Mutations in a minibinder against an ArpU-like protein

The site on this ArpU-like protein posed a problem of mixed chemistry: aliphatic and aromatic side chains lay among glutamates, lysines and an arginine. The binder, a 90-residue design with two helices, had to cover nonpolar surface while accommodating those charges.

Target sequence: MRSVAVVTLFPEVDTEKTAKKVKQFLRGDFVRAIRLSGYDLNSLSSPKLSLAPAHGATGNVIERQIIRSLEAKTIVQAVHESIFRCTATSRQILIGIYIEEKPIFQVSRLVQYQHTQFDVMHKRALNEFADRFEYWQGILCVKDPEDLHVYRGNDNE

Starting binder: GEEDAEELAEQIDVVERAQEEQQQLLQQLEALFAQGGGDDGDPEDEESYRETLDEIKERMRAATKKLNELKEQLEEKREEEEEEEEEEEE

A model of the two together, with the target as the first chain:
């Protein structure tokens, strides 16, 4: 808190709003990226990605669709690496809710947290994901990387 | 230490797999154009093909640059681990 009103180059992360933005991304843009990517949805819950069986893929694909597929693949790879580099608890929560789409009570039992504690751990998992995703977008050279952190404003009152 | 070098090796493997997919897409595009490019003769298809090819090549260059950076970091880390092993044996 105190470190710095005077020289703050990086505002503090708003963990609640960050968690909401990550949820939005995982349920929106990420779902679209999966559809465009050609990755097998079932492989997203395992440590290594695999492509869906080639089905209907022919020489009829136009060149612009190839570029969008490449971008989508890179985003899905970055999301997947980010999830699998999280702590075990965070990884289990993220896979269970956002990949396997299990009911909350099933994921809560899997990680052995009560209702209130589960909500805390879920928020932590989403914030950990934001940190990892920033890093992995850099490693995988995502073209227009998205920062999922939401920062508290500089209150210069 | 040793876990840092292992993490770097895993990152290299991830980037290499991604680059292999980009290479496969490039090869598929080149084969598609060789089969159909002369038949249709559509100038918009040739221009679109060239733009797609350039984009894939640009992304491959970015991945190669990142890969070289990670390999350099791995080499530095392995030298540190070798020094640590020699000190432990002493």
């Amino acid at each position: 808190m105190r470190s710095v009103a005077v020289v703050t180059l990086f505002p503090e992360v708003d963990t609640e709003k960050t968690a909401k933005k990550v949820k939005q991304f995982l349920r929106g843009d990420f779902v679209r990226a999966i559809r465009l990517s050609g990755y097998d949805l079932n492989s997203l819950s395992s440590p290594k990605l695999s492509l869906a069986p080639a089905h209907g893929a022919t020489g009829n694909v136009i060149e612009r669709q190839i570029i969008r597929s490449l971008e989508a693949k890179t985003i899905v790879q970055a999301v997947h690496e980010s999830i699998f580099r999280c702590t075990a608890t965070s990884r289990q929560i993220l896979i269970g809710i956002y990949i396997e789409e299990k009911p909350i009570f099933q994921v809560s039992r899997l990680v052995q947290y009560q209702h209130t504690q589960f909500d805390v751990m879920h928020k932590r998992a989403l914030n950990e994901f934001a940190d990892r995703f920033e890093y992995w977008q850099g490693i995988l050279c995502v073209k227009d990387p998205e920062d999922l952190h939401v920062y508290r404003g500089n209150d210069n009152e | 230490g040793e876990e840092d070098a292992e993490e770097l090796a895993e990152q290299i493997d991830v980037v290499e797999r991604a680059q292999e997919e980009q290479q496969q897409l490039l090869q598929q595009l080149e084969a598609l154009f060789a089969q159909g490019g002369g038949d249709d003769g559509d100038p918009e298809d040739e221009e679109s093909y060239r733009e797609t090819l350039d984009e894939i090549k640009e992304r491959m260059r970015a991945a190669t640059k990142k890969l070289n950076e990670l390999k350099e970091q791995l080499e530095e880390k392995r030298e540190e681990e070798e020094e640590e092993e020699e000190e432990e044996e002493e």

All structures and binding outcomes were computed, not measured. Each trial mutated the template, the best binder up to that point, and was compared with it.

Trial 1. In the starting binder, p.Glu21Leu replaced a helix 1 residue hydrogen-bonded to target Tyr39 and Gln77, while p.Ala63Ser altered a helix 2 residue that grazed target Cys141. The variant was expected to bind more tightly and became the template. Leu21 lay against target Lys73, and Ser63 still grazed Cys141. Covering the lysine's hydrocarbon stem may have outweighed the lost hydrogen bonds, although neither mutation was tested alone.

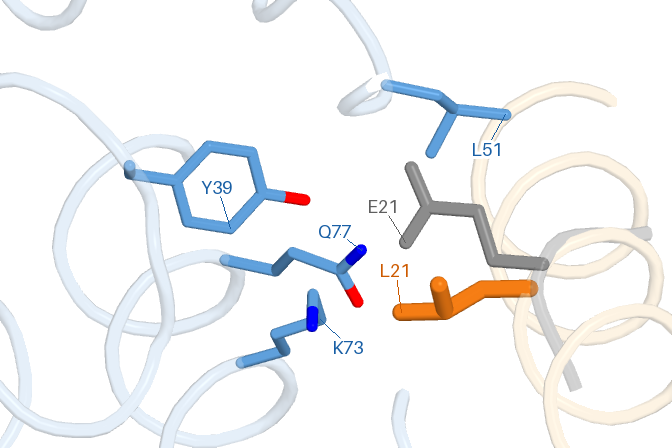
Binder p.Glu21Leu near target Tyr39, Lys73 and Gln77, with the old side chain gray, the new one orange and target residues blue. Dashes in these pictures mark polar contacts in a single prediction; the discussion ignores those that don't recur across predictions.

Trial 2. The mutations p.Val14Tyr and p.Phe33Tyr both fell in helix 1. Val14 had rested against target Glu81, Trp136 and Leu140, whereas Phe33 had no consistent contact. The pair greatly weakened predicted binding and was discarded. The complex could not be modelled with confidence, so the new contacts were unknown. Crowding by the larger Tyr14 was plausible, but Tyr33 may have contributed.

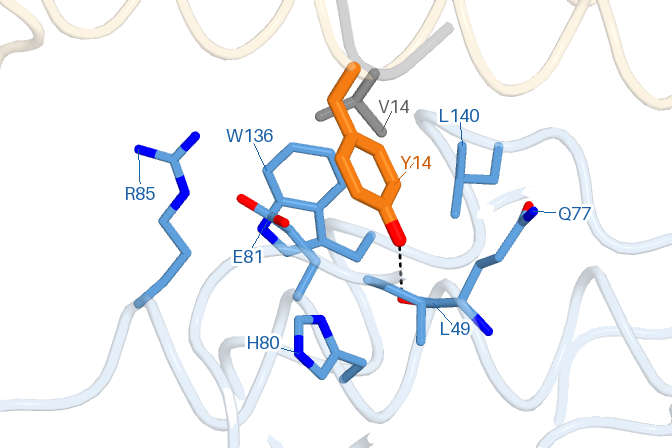
Binder p.Val14Tyr near target Glu81, Trp136 and Leu140.

Trial 3. In helix 2, p.Arg59Leu was combined with p.Lys66Met. Arg59 had contacted target Leu70 and formed a salt bridge with target Glu71, and Lys66 had lain across target Ile139 and Cys141. Modelled binding stayed about where it was, and the template was kept. Leu59 retained only Leu70, and Met66 only Ile139. New contacts from binder Arg17 to the target Leu49 backbone and from binder Gln22 to Leu70 may have offset the losses.

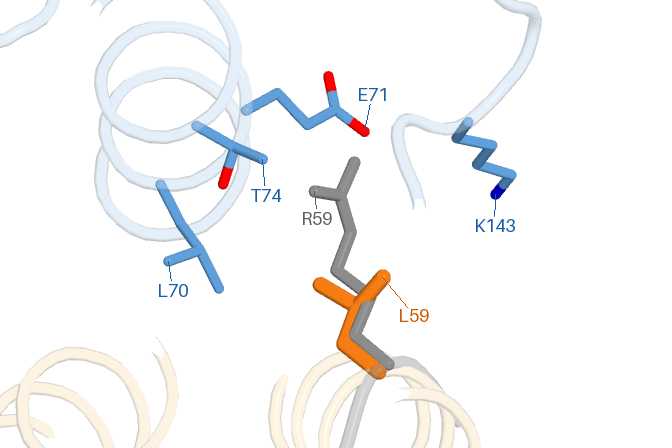
Binder p.Arg59Leu near target Leu70 and Glu71.

Trial 4. The mutation p.Leu25Arg replaced a helix 1 side chain that rested on target Leu70. Predicted affinity went down, and the mutation was dropped. Arg25 touched target Ile66 and Leu70 but brought its positive charge close to target Lys73. Repulsion probably outweighed the added contact.

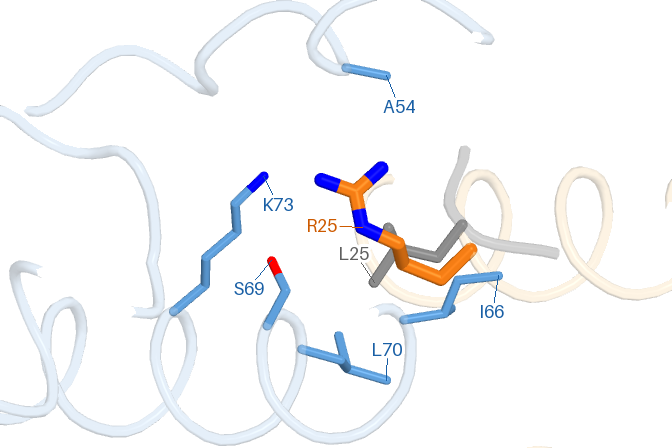
Binder p.Leu25Arg near target Ile66, Leu70 and Lys73.

Trial 5. This trial paired p.Glu3Ile, in the N-terminal loop, with p.Gln11Glu, in helix 1. Both original residues had hydrogen-bonded to target Tyr135, and Gln11 had also packed against that ring and target Trp136. The variant was predicted to bind more tightly, and both mutations were carried forward. Ile3 only brushed Tyr135, while Glu11 preserved the glutamine's contacts. A carboxylate may accept the tyrosine's hydrogen bond more strongly than an amide, but the contacts alone did not explain the gain.

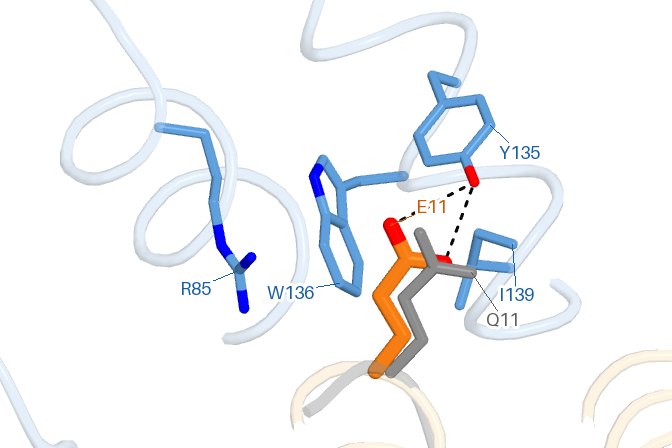
Binder p.Gln11Glu near target Tyr135, Trp136 and Ile139.

Trial 6. Here p.Arg59Leu accompanied p.Lys66Arg, replacing the arginine at target Leu70 and Glu71 and the lysine at target Ile139 and Cys141. The combination weakened computed binding and was set aside. Leu59 again kept Leu70 without the salt bridge. Arg66 retained the lysine's contacts and hydrogen-bonded to the target Gly138 backbone, which apparently did not compensate. Because both the accompanying mutation and the template differed from trial 3, the cause remained uncertain.

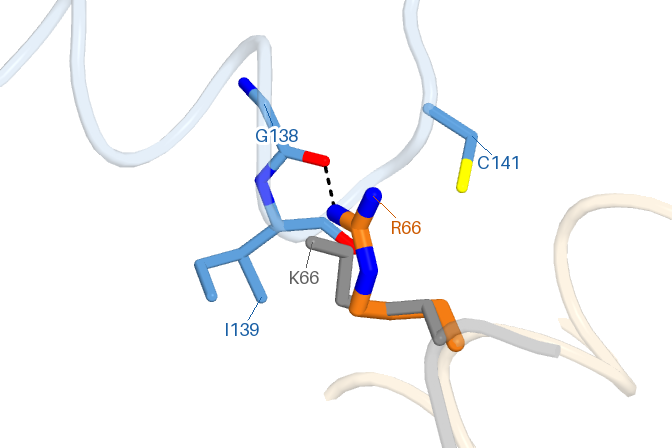
Binder p.Lys66Arg near target Gly138, Ile139 and Cys141.

Trial 7. The mutations were p.Glu10Gln, in helix 1, and p.Ile56Val, in helix 2. Glu10 had formed a salt bridge with target Arg85, and Ile56 had lightly touched target Ile66, Ile67 and Leu70. Predicted binding remained much the same, and neither was adopted. Gln10 hydrogen-bonded to Arg85, and Val56 grazed only Ile67. A neutral partner seemed sufficient for the arginine, and the contacts lost at position 56 had been marginal.

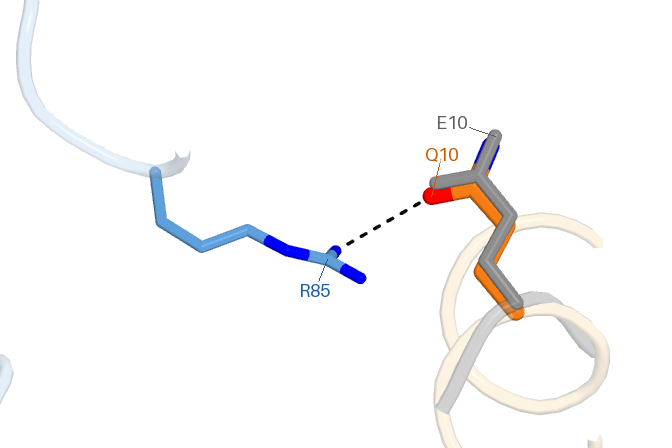
Binder p.Glu10Gln beside target Arg85.

Trial 8. The single mutation p.Arg59Tyr replaced the helix 2 arginine that touched target Leu70 and paired with target Glu71. Modelled affinity went up, and the variant became the template. Tyr59 packed against both residues, although its predecessor's salt bridge was gone, as was one between binder Glu55 and target Lys143. The broad ring probably covered this partly polar surface better than arginine, or than leucine, which had engaged only Leu70.

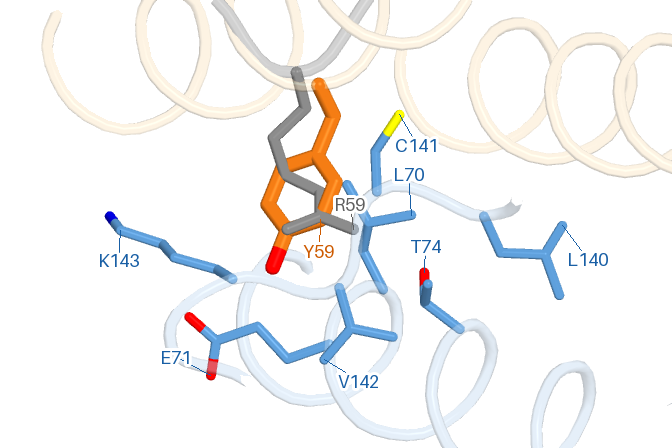
Binder p.Arg59Tyr near target Leu70, Glu71 and Lys143.

Trial 9. This variant carried p.Glu20Arg, p.Leu25Arg and p.Leu32His in helix 1, with p.Glu55Gln in helix 2. Glu20 had grazed target Leu51, while Leu25, Leu32 and Glu55 had rested on target Leu70, Val61 and Ile67, respectively. It was expected to bind far less tightly and was discarded. Arg20 found no steady partner, His32 skimmed target Gly59 and Ile62, and Gln55 only brushed Ile67. Arg25 lay against the like-charged target Lys73. Elsewhere, binder Gln22 gained Leu70, but binder Arg17 and Tyr59 lost target Lys48 and Glu71, respectively. Repulsion and poorer nonpolar packing probably acted together.

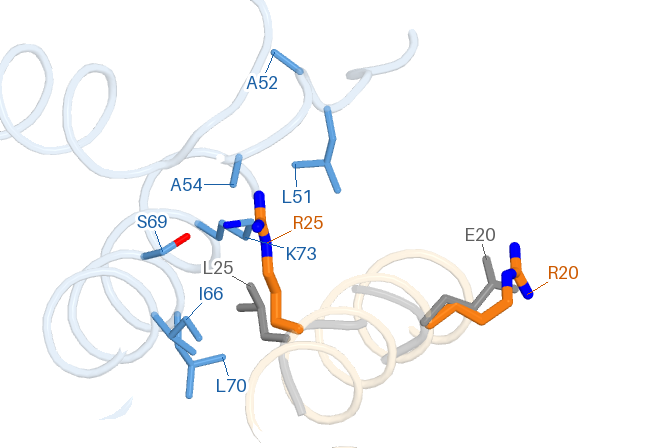
Binder p.Leu25Arg and p.Glu20Arg near target Leu51, Leu70 and Lys73.

Trial 10. Side chains were shortened by p.Val14Gly, p.Leu25Ala and p.Leu32Val in helix 1 and p.Thr52Ala in helix 2. On the target, Val14 had contacted Glu81, Trp136 and Leu140; Leu25 had contacted Leu70; Leu32, Val61; and Thr52, Glu63 and Ile67. The set improved predicted binding and was carried forward. Gly14 gave up the valine's packing and formed a backbone hydrogen bond with target Gln77. Ala25 and Ala52 kept their partners, and Val32 added target Ile66. Binder Glu11, Leu21 and Gln22 gained target Ile139, Leu51 and Leu70, respectively. Smaller side chains may have let the helices settle closer, though no single mutation could be credited.

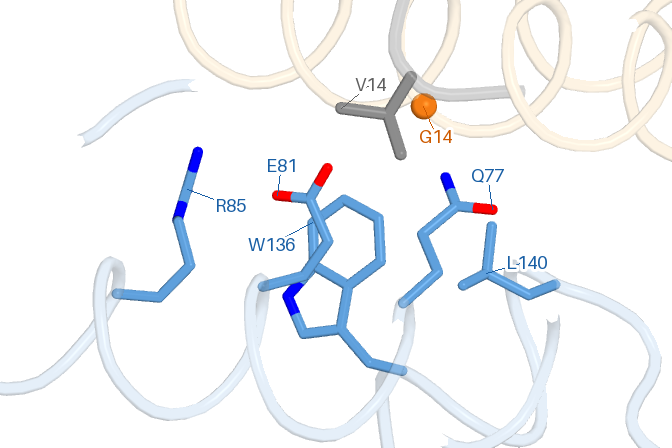
Binder p.Val14Gly near target Gln77, Glu81 and Trp136.

Trial 11. The mutation p.Glu85Leu altered a helix 2 position with no consistent target contact. Computed binding stayed roughly where it was, and the template was retained. Leu85 also made no lasting contact, which probably explained the result.

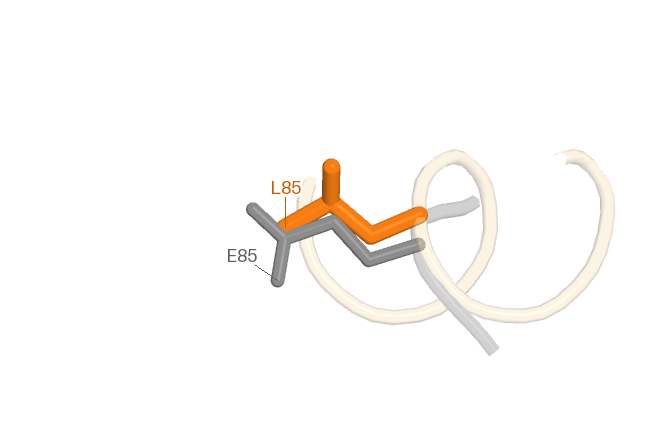
Binder p.Glu85Leu, with no target residue close enough to be drawn.

Trial 12. In helix 2, p.Tyr49His replaced a ring that grazed target Glu63. Predicted affinity held about steady, and the mutation was not kept. His49 touched Glu63 just as lightly, suggesting a peripheral position that tolerated either ring.

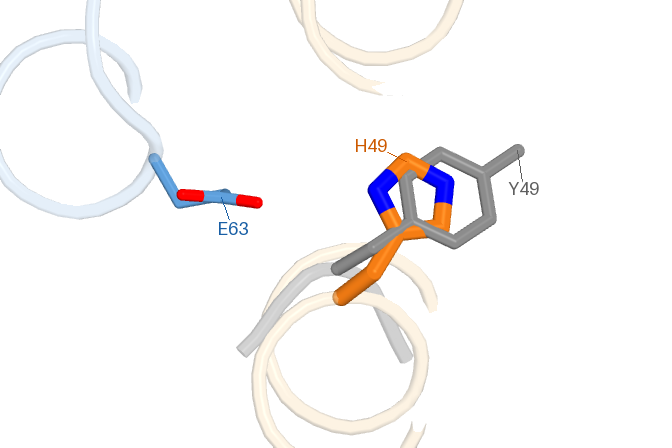
Binder p.Tyr49His beside target Glu63.

Trial 13. The mutations p.Glu10Ile and p.Gln73Asp replaced the salt-bridge partner of target Arg85 and a helix 2 residue without steady contacts. The variant was expected to bind about as well as the template and was not adopted. Ile10 packed against target Arg85 and Trp136, perhaps making up for the salt bridge, while Asp73 remained unengaged.

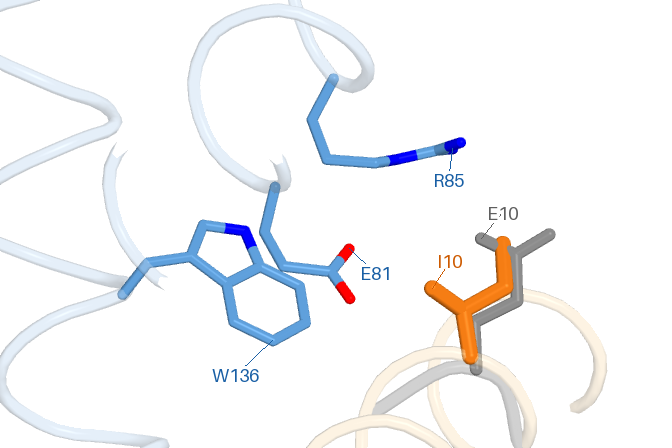
Binder p.Glu10Ile near target Glu81, Arg85 and Trp136.

Trial 14. Here p.Glu10Ile, at the residue paired with target Arg85, joined p.Ser48Asn, at a helix 2 serine that brushed target Glu63. The pair had little effect on modelled binding and was set aside. Ile10 again met Arg85 and target Trp136. Asn48 contacted Glu63 more fully, apparently to little benefit.

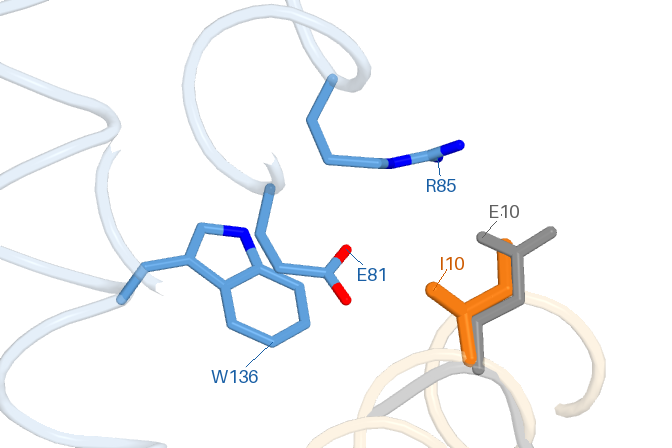
Binder p.Glu10Ile with target Arg85, Trp136 and Glu81.

Trial 15. Tested alone, p.Glu10Ile again replaced the glutamate paired with target Arg85. Predicted binding stayed essentially where it was, and the template stood. Ile10 lay against Arg85 and target Trp136, so nonpolar contact and the salt bridge appeared to be of similar value here.

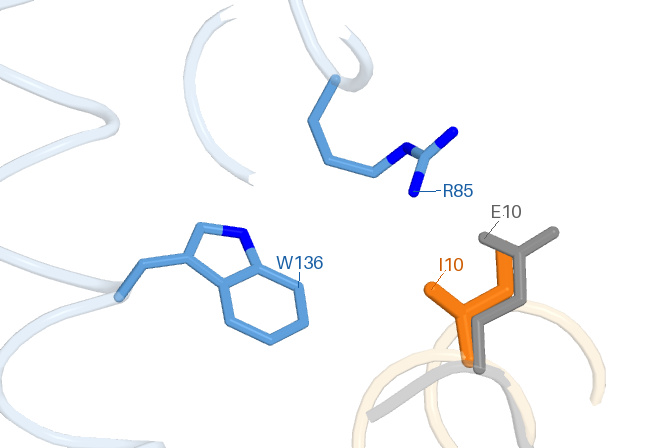
Binder p.Glu10Ile beside target Arg85 and Trp136.

The best design was that of trial 10, which also carried the mutations of trials 1, 5 and 8. Its interface was modelled with confidence, and it was predicted to bind far more tightly than the starting binder.

Final binder: GEIDAEELAEEIDGVERAQELQQQALQQLEAVFAQGGGDDGDPEDEESYREALDEIKEYMRASTKKLNELKEQLEEKREEEEEEEEEEEE

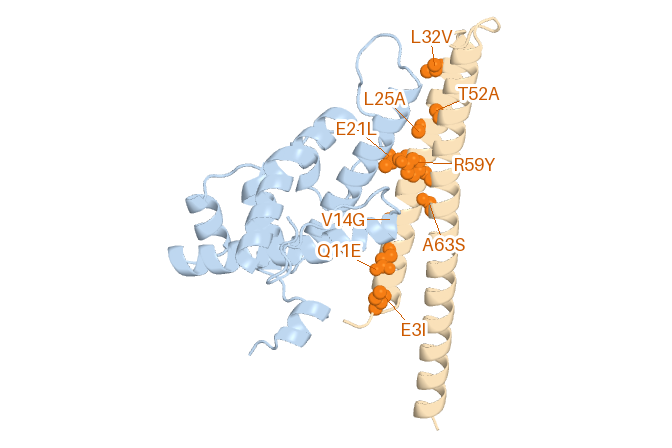
The final complex, with the target pale blue, the binder pale orange and side chains that differ from the start as orange spheres.

The predictions favored close, largely nonpolar coverage of target Ile66, Ile67 and Leu70, with compact side chains at binder positions 25, 32 and 52. The clearest single preference was for binder Tyr59, which in the final model covered target Leu70, Glu71 and Lys143 and hydrogen-bonded to Glu71. Also favored, though only in combination with other mutations, were binder Leu21 against target Leu51 and Lys73, binder Gly14 at target Gln77, and binder Glu11 at target Tyr135, Trp136 and Ile139. Binder Lys66 remained across target Ile139 and Cys141, while position 10 tolerated acidic, amide or aliphatic side chains. The predictions argued against positive charge at binder position 25, beside target Lys73, and less certainly against a bulky ring at position 14.